The target is a DUF4911 domain-containing protein from Leptotrichiaceae.

Target sequence: MIDYEYIIKIDRKDIDIMNKITEAYEGIGNIRTLSASEGLVKILTNKYFLNDVDLMLEKIRKVFKINVEVLSIKKWEGEI

Starting nanobody, numbered sequentially along its chain: QGQLVESGGGLVQPGGSLRLSCADAGDTSSSIYTAWYRQAPGKERELVARINSDGIIVYADFVKGRFTISRDNAKSTLYLQMNSLKPEDTAMYYCARTDYGDSVSGRDYWGQGTRVTVSA

Backbone model:
Amino acid sequence: MIDYEYIIKIDRKDIDIMNKITEAYEGIGNIRTLSASEGLVKILTNKYFLNDVDLMLEKIRKVFKINVEVLSIKKWEGEI
Amino acid sequence: QGQLVESGGGLVQPGGSLRLSCADAGDTSSSIYTAWYRQAPGKERELVARINSDGIIVYADFVKGRFTISRDNAKSTLYLQMNSLKPEDTAMYYCARTDYGDSVSGRDYWGQGTRVTVSA
Repeated sequence: MIDYEYIIKIDRKDIDIMNKITEAYEGIGNIRTLSASEGLVKILTNKYFLNDVDLMLEKIRKVFKINVEVLSIKKWEGEI
Repeated sequence: QGQLVESGGGLVQPGGSLRLSCADAGDTSSSIYTAWYRQAPGKERELVARINSDGIIVYADFVKGRFTISRDNAKSTLYLQMNSLKPEDTAMYYCARTDYGDSVSGRDYWGQGTRVTVSA
């Protein structure tokens, strides 16, 4: 069940590792690259995992030293 | 460590307004996420509104623009302005904070709750 999408900007060089880290957190969200050249990814999640996604993002910032900028968290209203 | 104390609940007529406050005496510098939840009798606790560390706000669908979450950093206080209240909003309201903490796991803090009753 998908309720929300995070739109996130990161440095282009960090997209591959960002995808791998998010996939290692199996079950809290699905990550998709929107634009590799612009450093844009999205994470699809549900209302029960919003806190887990935020915790993962803080670990990514603090442990992996990746610049993560959350641009929006919006109700997911579409496919994919 | 962190103590959360809600206030501002009470009895109000449909269409009325209340402002809930959550005083947070703890160190909020490591806060990942703060939120308001509610629980009506016989129902599961549900999210009302949340602010993450980036300042991004999410509201539950049932809010439909009637509630506003905000934070006063100088007073270490989280607010929920509730307008156009309906009988369906009757519940115990809780504030919550999740910190990154000293470990890789987050730590959750909850208040005791404040009661909101909306009835004619």

All structures and binding outcomes here are computed predictions, and none has been checked by experiment.

The first design combines R50E and G106K. In the starting binder, Arg50 of CDR2 rests against target Leu50 and forms a salt bridge with target Asp54, while Gly106 of CDR3 grazes target Leu55. Against the target, the variant is predicted to perform worse than the start, which remains the running best. It cannot be placed reliably on the target. Glutamate may be repelled by target Asp54, although the two mutations are not separated here.

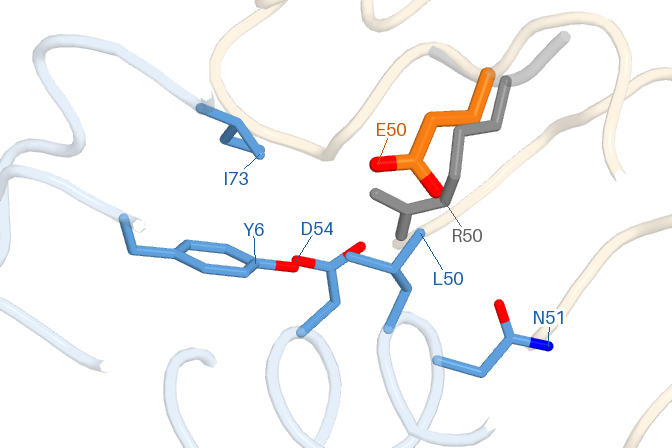
R50E beside target Tyr6, Leu50, Asn51 and Asp54, with the old side chain in gray, the new one in orange and target residues in blue. Throughout, dashed lines are the polar contacts of just the one model drawn; only those that persist from model to model count as bonds in the text.

R50F alone puts an aromatic ring in place of the arginine that meets target Leu50 and Asp54. For binding, the mutation is predicted to be harmful. No dependable bound arrangement emerges. Phenylalanine could plausibly cover the leucine, but it has no polar group to make up for the salt bridge.

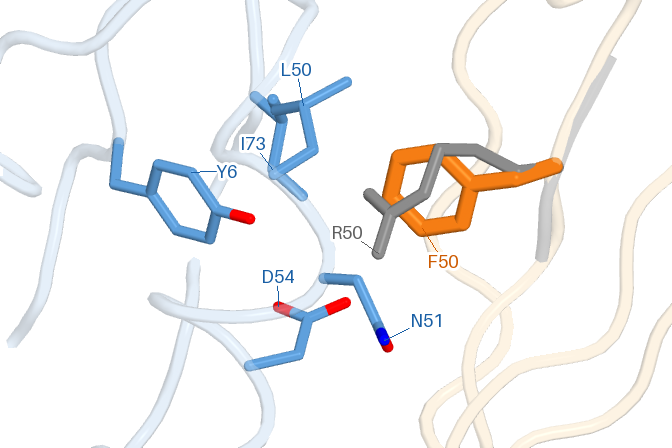
R50F laid onto the earlier design's pose, near target Leu50, Asn51 and Asp54.

The next design pairs R50Y with V104Y, replacing the same arginine and a CDR3 valine whose backbone hydrogen-bonds to target Lys59. As modelled, the binder performs like the running best. Tyr50 keeps the contact with target Leu50 and hydrogen-bonds to target Tyr6. Tyr104 lies against target Lys59, Lys62 and Val63, while binder Tyr100 loses both lysines. The gains may offset the losses, and neither mutation is kept.

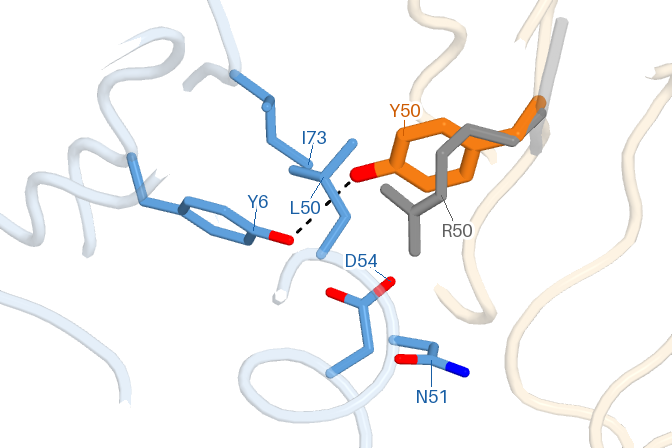
R50Y with target Tyr6, Leu50, Asn51 and Asp54.

Y33L changes a CDR1 tyrosine that sits against target Asn51. According to the prediction, it likely enhances binding by a large margin, and this design becomes the running best. Leu33 touches both Asn51 and Asp54 of the target. Binder Asn52 gains a hydrogen bond to that aspartate, and binder Thr98 meets target Leu55. The smaller side chain may let the surrounding loops settle closer to the target helix.

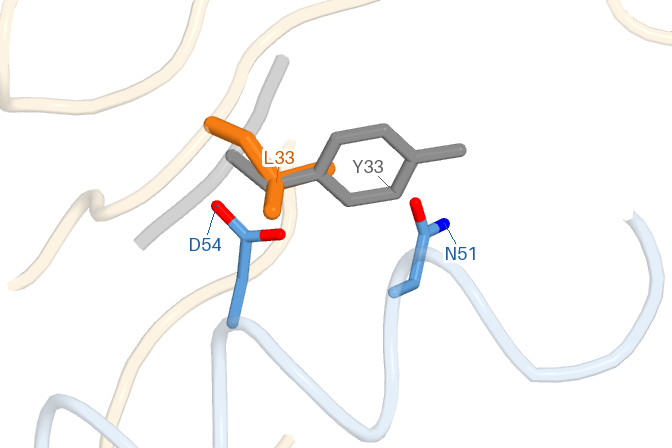
Y33L with target Asn51 and Asp54.

With Leu33 in place, D54W replaces the binder's CDR2 aspartate, which forms a salt bridge with target Arg61 and touches target Val70. The computed result is an improvement on the running best, and the mutation is carried forward. Trp54 spans target Leu57, Glu58 and Arg61 in the helix and the neighbouring Val68, Glu69 and Val70, and it hydrogen-bonds to the Val68 backbone. Binder Ser53 gains a hydrogen bond to target Glu58, though some contacts with target Asp54 and Leu55 lapse. Filling the space between helix and strand appears to be worth more than the salt bridge.

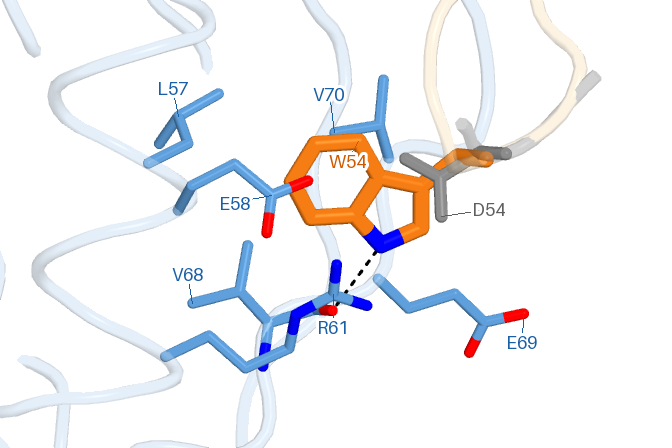
D54W among target Leu57, Glu58, Arg61, Val68, Glu69 and Val70.

I56G removes a CDR2 side chain that lies along the target strand at Val70, Ser72 and Ile73. It leaves the nanobody a far weaker predicted binder and is dropped. The binding geometry becomes uncertain. Glycine probably gives up nonpolar cover for the strand and may also loosen the loop bearing Trp54.

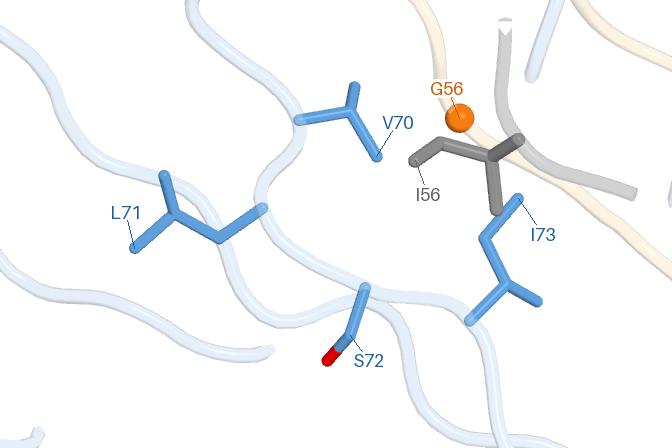
I56G beside target Val70, Leu71, Ser72 and Ile73.

R50N alters the arginine that now hydrogen-bonds to target Asn51 in addition to engaging target Leu50 and Asp54. Against the target, the variant is expected to perform far worse than the running best, so Arg50 stays. No trustworthy placement is found. Asparagine is polar, but presumably too short to reach across the leucine to a bonding partner.

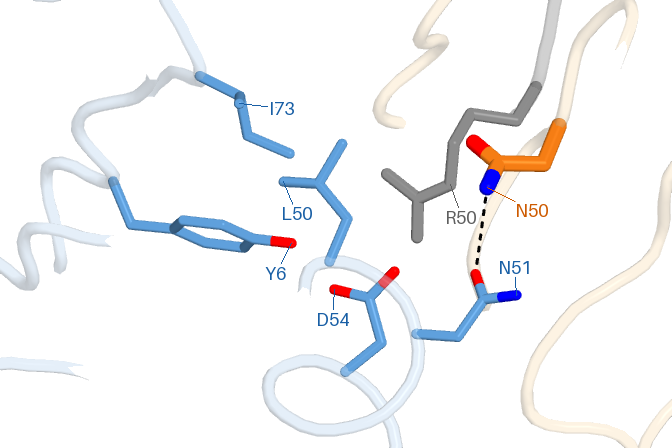
R50N with target Leu50, Asn51 and Asp54.

Y100L and V104F together alter CDR3, where Tyr100 contacts target Glu58, Lys59 and Lys62, and Val104 now only brushes target Leu55. For predicted binding, the pair is beneficial, and both mutations join the running best. Leu100 keeps the tyrosine's partners, Phe104 reaches target Tyr25, and the backbones of binder Gly101 and Ser103 hydrogen-bond to target Lys59. The added nonpolar contact and a better-seated loop may explain the gain, which cannot be assigned to either mutation alone.

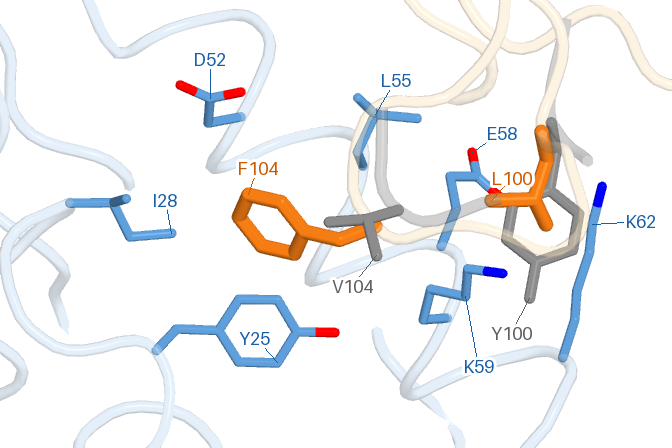
Y100L and V104F with target Tyr25, Leu55, Glu58, Lys59 and Lys62.

W54Y exchanges the tryptophan that bridges the target helix and the stretch from Val68 to Val70. In the computed assessment, the binder greatly underperforms the running best, and Trp54 is retained. Tyr54 hydrogen-bonds to target Arg61 and the Val68 backbone, but its ring rests only on Arg61 and Val70. Binder Ser53 also loses its bond to target Arg61. The breadth of the indole ring seems to matter more here than hydrogen bonding.

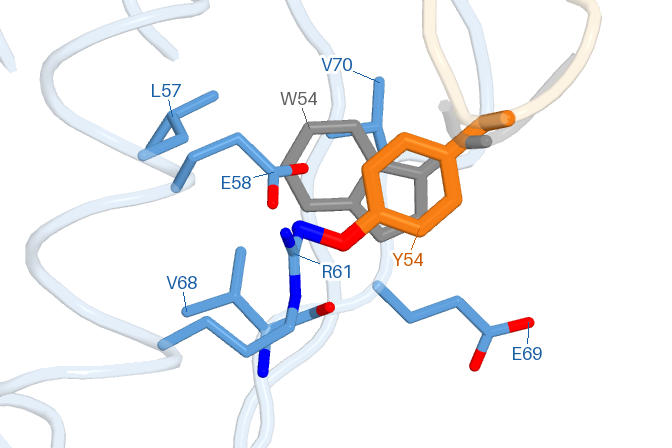
W54Y among target Leu57, Glu58, Arg61, Val68 and Val70.

I56L substitutes an isomer for the isoleucine now touching target Ser72 and Ile73. By the prediction, it likely diminishes binding sharply, and it is not kept. Leu56 still meets both residues, along with target Val70, so the contacts do not explain the loss. Isoleucine's branching close to the backbone may better support the local conformation.

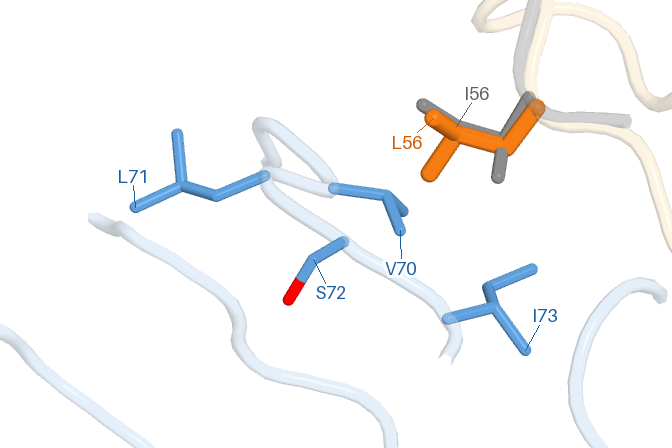
I56L along target Val70, Leu71, Ser72 and Ile73.

D102Q neutralizes a CDR3 aspartate in marginal contact with target Lys59. The modelled result is no appreciable change from the running best, which stands. Gln102 is just as peripheral, suggesting that the negative charge contributes little despite the nearby lysine.

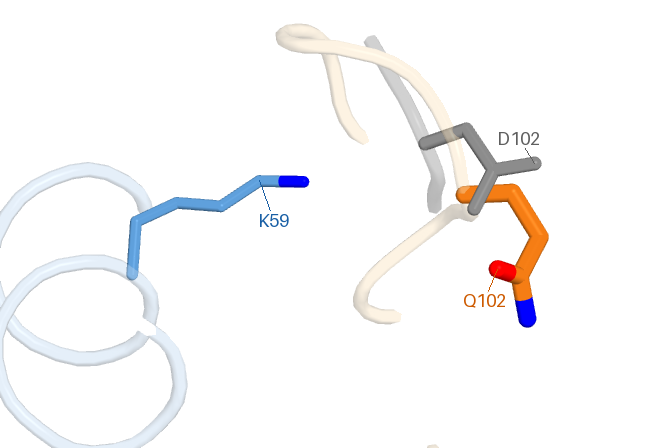
D102Q near target Lys59.

Another design combines I32E and G106L. Ile32 of CDR1 leans on target Leu55 and Glu58, while binder Gly106 skims the same leucine. The pair leaves the nanobody a weaker binder in the prediction and is discarded. Leu106 makes fuller contact with target Leu55, but Glu32 finds no stable partner, and hydrogen bonds to target Asn51, Lys59 and Arg61 disappear. Losing a nonpolar side chain and placing an acid near target Glu58 could account for this, though Leu106 may contribute.

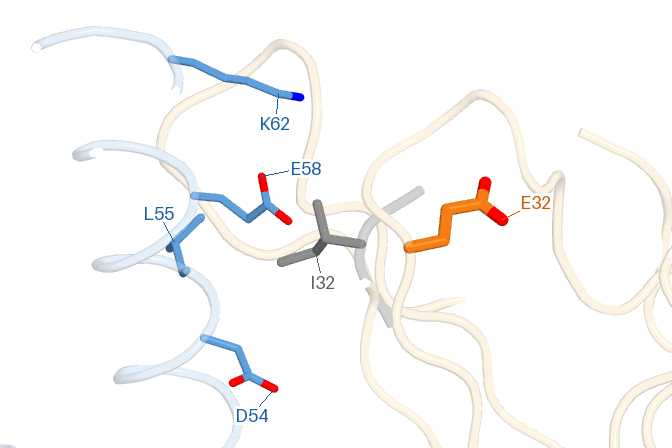
I32E with target Asp54, Leu55, Glu58 and Lys62.

I32N changes only that isoleucine, offering target Leu55 and Glu58 a neutral amide. Against the target, the variant is computed to perform far worse than the running best, and Ile32 stays. Asn32 makes no lasting contact, and hydrogen bonds from binder Tyr37, Ser53 and Ser103 are lost. Since a neutral replacement also disengages, the position probably needs hydrophobic bulk against the helix.

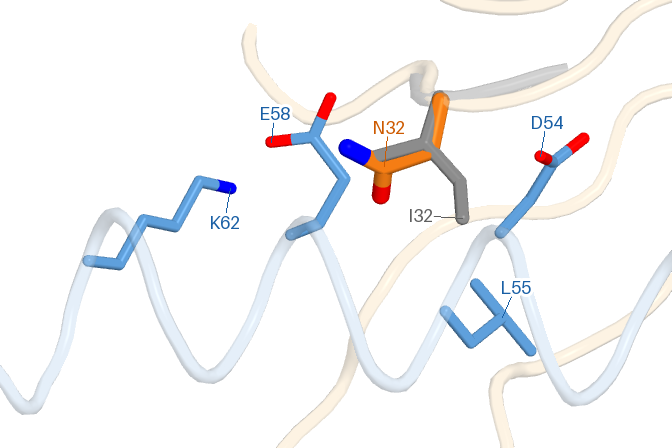
I32N facing target Asp54, Leu55, Glu58 and Lys62.

F104M replaces the CDR3 ring that meets target Tyr25. For binding, the mutation is predicted to be inconsequential, and Phe104 remains. Met104 reaches the same tyrosine, so a sizeable nonpolar side chain appears sufficient, whether aromatic or not.

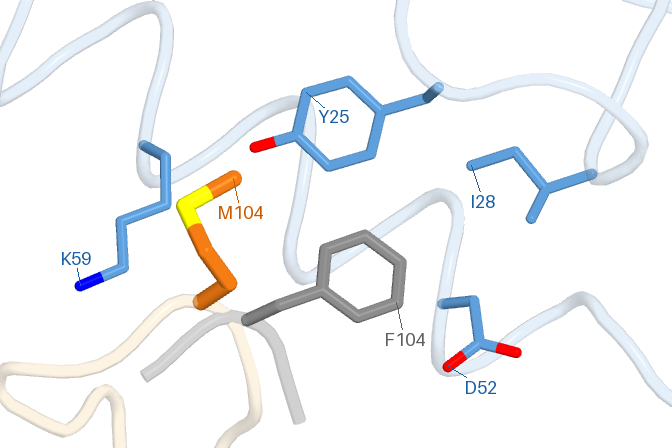
F104M with target Tyr25, Ile28, Asp52 and Lys59.

G101K and S103W enlarge two CDR3 residues whose backbones hydrogen-bond to target Lys59. As modelled, the binder falls far short of the running best, and neither mutation is kept. Trp103 reaches target Lys62 and Val63, but Lys101 has no persistent contact. Both backbone bonds vanish, and binder Leu100 leaves target Glu58. The larger side chains may distort the loop, and the added positive charge may sit poorly near the target's lysines.

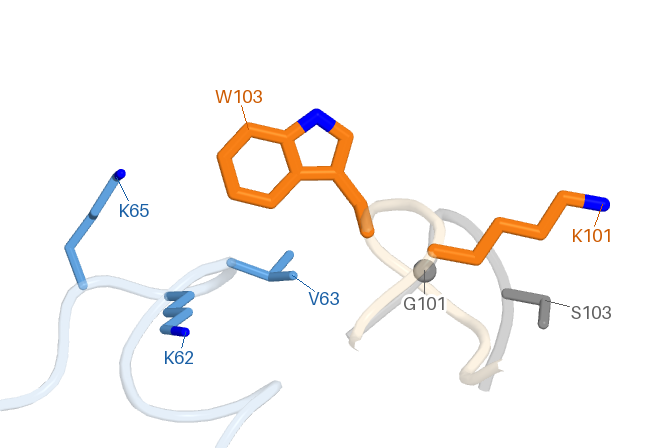
S103W and G101K near target Lys62, Val63 and Lys65, with the old binder laid onto the new pose.

Y59N and D99T change binder Tyr59, which lightly touches target Tyr4, and binder Asp99, just within reach of target Leu55. From the prediction, the pair likely has no effect on binding, and the running best stands. Both new residues remain on the fringe, which may explain the tolerance, while binder Val58 picks up a contact with target Leu50.

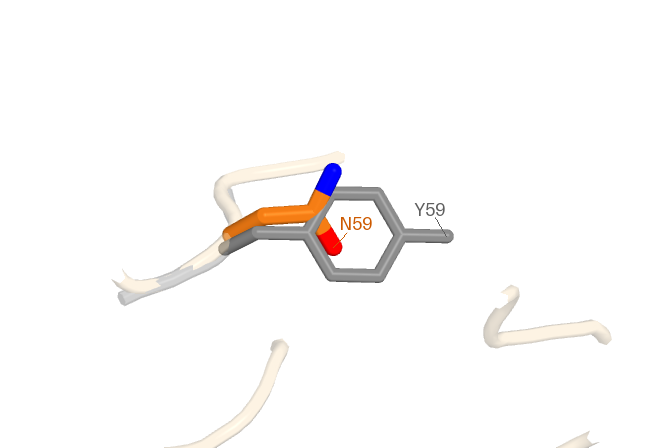
Y59N, with no target residue close enough to be drawn.

S53G removes a CDR2 hydroxyl from a residue that hydrogen-bonds to target Glu58 and Arg61. The computed outcome is essentially no change from the running best, which keeps Ser53. Gly53 scarcely reaches either partner, while binder Asn52 gains contact with target Asp54. The serine's bonds may bring little net benefit, as is common when water can take their place.

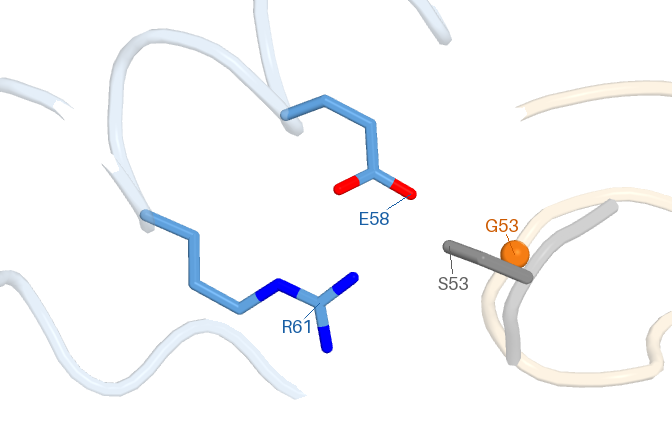
S53G with target Glu58 and Arg61.

R50E and L100D introduce two acids. Binder Arg50 engages target Leu50, Asn51 and Asp54, and binder Leu100 lies across target Glu58, Lys59 and Lys62. The mutations leave a much weaker predicted binder and are not adopted. The complex cannot be modelled with confidence. The carboxylates may be repelled by target Asp54 and Glu58, but their separate shares are unknown.

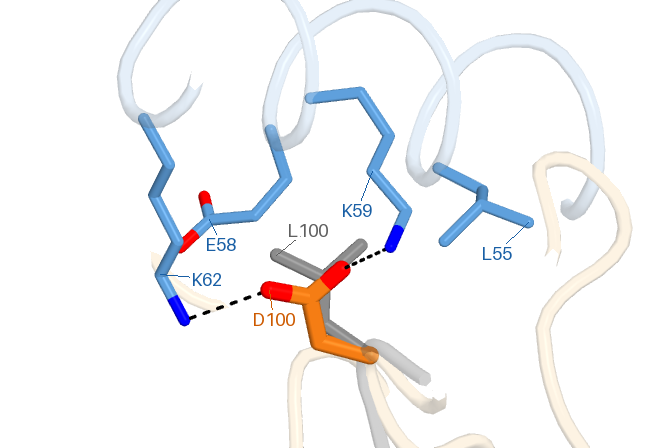
L100D with target Leu55, Glu58, Lys59 and Lys62.

T98K lengthens a CDR3 residue that now has only glancing contact with target Leu55. Against the target, the variant is predicted to perform on par with the running best and is not carried forward. Lys98 merely grazes target Asn51, and binder Arg50 gains a hydrogen bond to the backbone of target Leu50. The lysine probably engages too little of the target to matter.

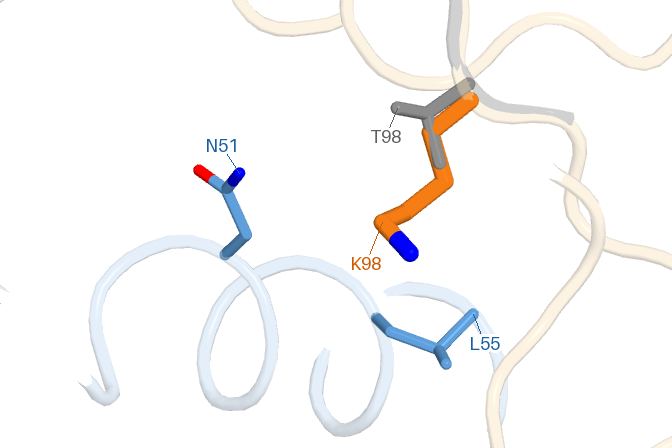
T98K near target Asn51 and Leu55.

The best design overall carries Y33L, D54W, Y100L and V104F. It is predicted to bind far better than the start, and its interface is modelled with confidence.

Final sequence: QGQLVESGGGLVQPGGSLRLSCADAGDTSSSILTAWYRQAPGKERELVARINSWGIIVYADFVKGRFTISRDNAKSTLYLQMNSLKPEDTAMYYCARTDLGDSFSGRDYWGQGTRVTVSA

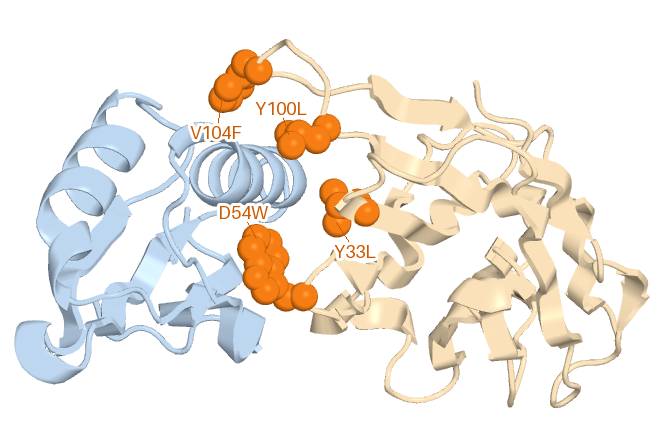
The whole final complex, with the target in pale blue, the binder in pale orange and side chains that differ from the start as orange spheres.

For this target, the predictions favor a binder that covers the helix from Leu50 to Lys62 and the adjacent strand with well-fitted nonpolar side chains, supported by selected polar bonds. In CDR2, they favor tryptophan at 54 to span helix and strand, isoleucine at 56 along the strand, and a long side chain with a polar tip at 50. Arginine fills that role by pairing with target Asp54, and tyrosine holds level in the one design that includes it, alongside V104Y. In CDR1, they favor hydrophobic Ile32 and leucine over tyrosine at 33. In CDR3, they favor Leu100 together with phenylalanine or methionine at 104 against target Tyr25, and small residues at 101 and 103 whose backbones can reach target Lys59.

Binder Tyr37, Val58 and Asp61 also contact the target, at Asn51, at Tyr4 and Ile73, and at Lys75 respectively, but are never varied. Binder positions 53, 59, 98, 99 and 102 tolerate the mutations tried without predicted gain. The predictions argue against glutamate, asparagine or phenylalanine at 50, polar residues at 32, a smaller ring at 54, glycine or even leucine at 56, acids at 50 and 100 together, and combined bulk at 101 and 103.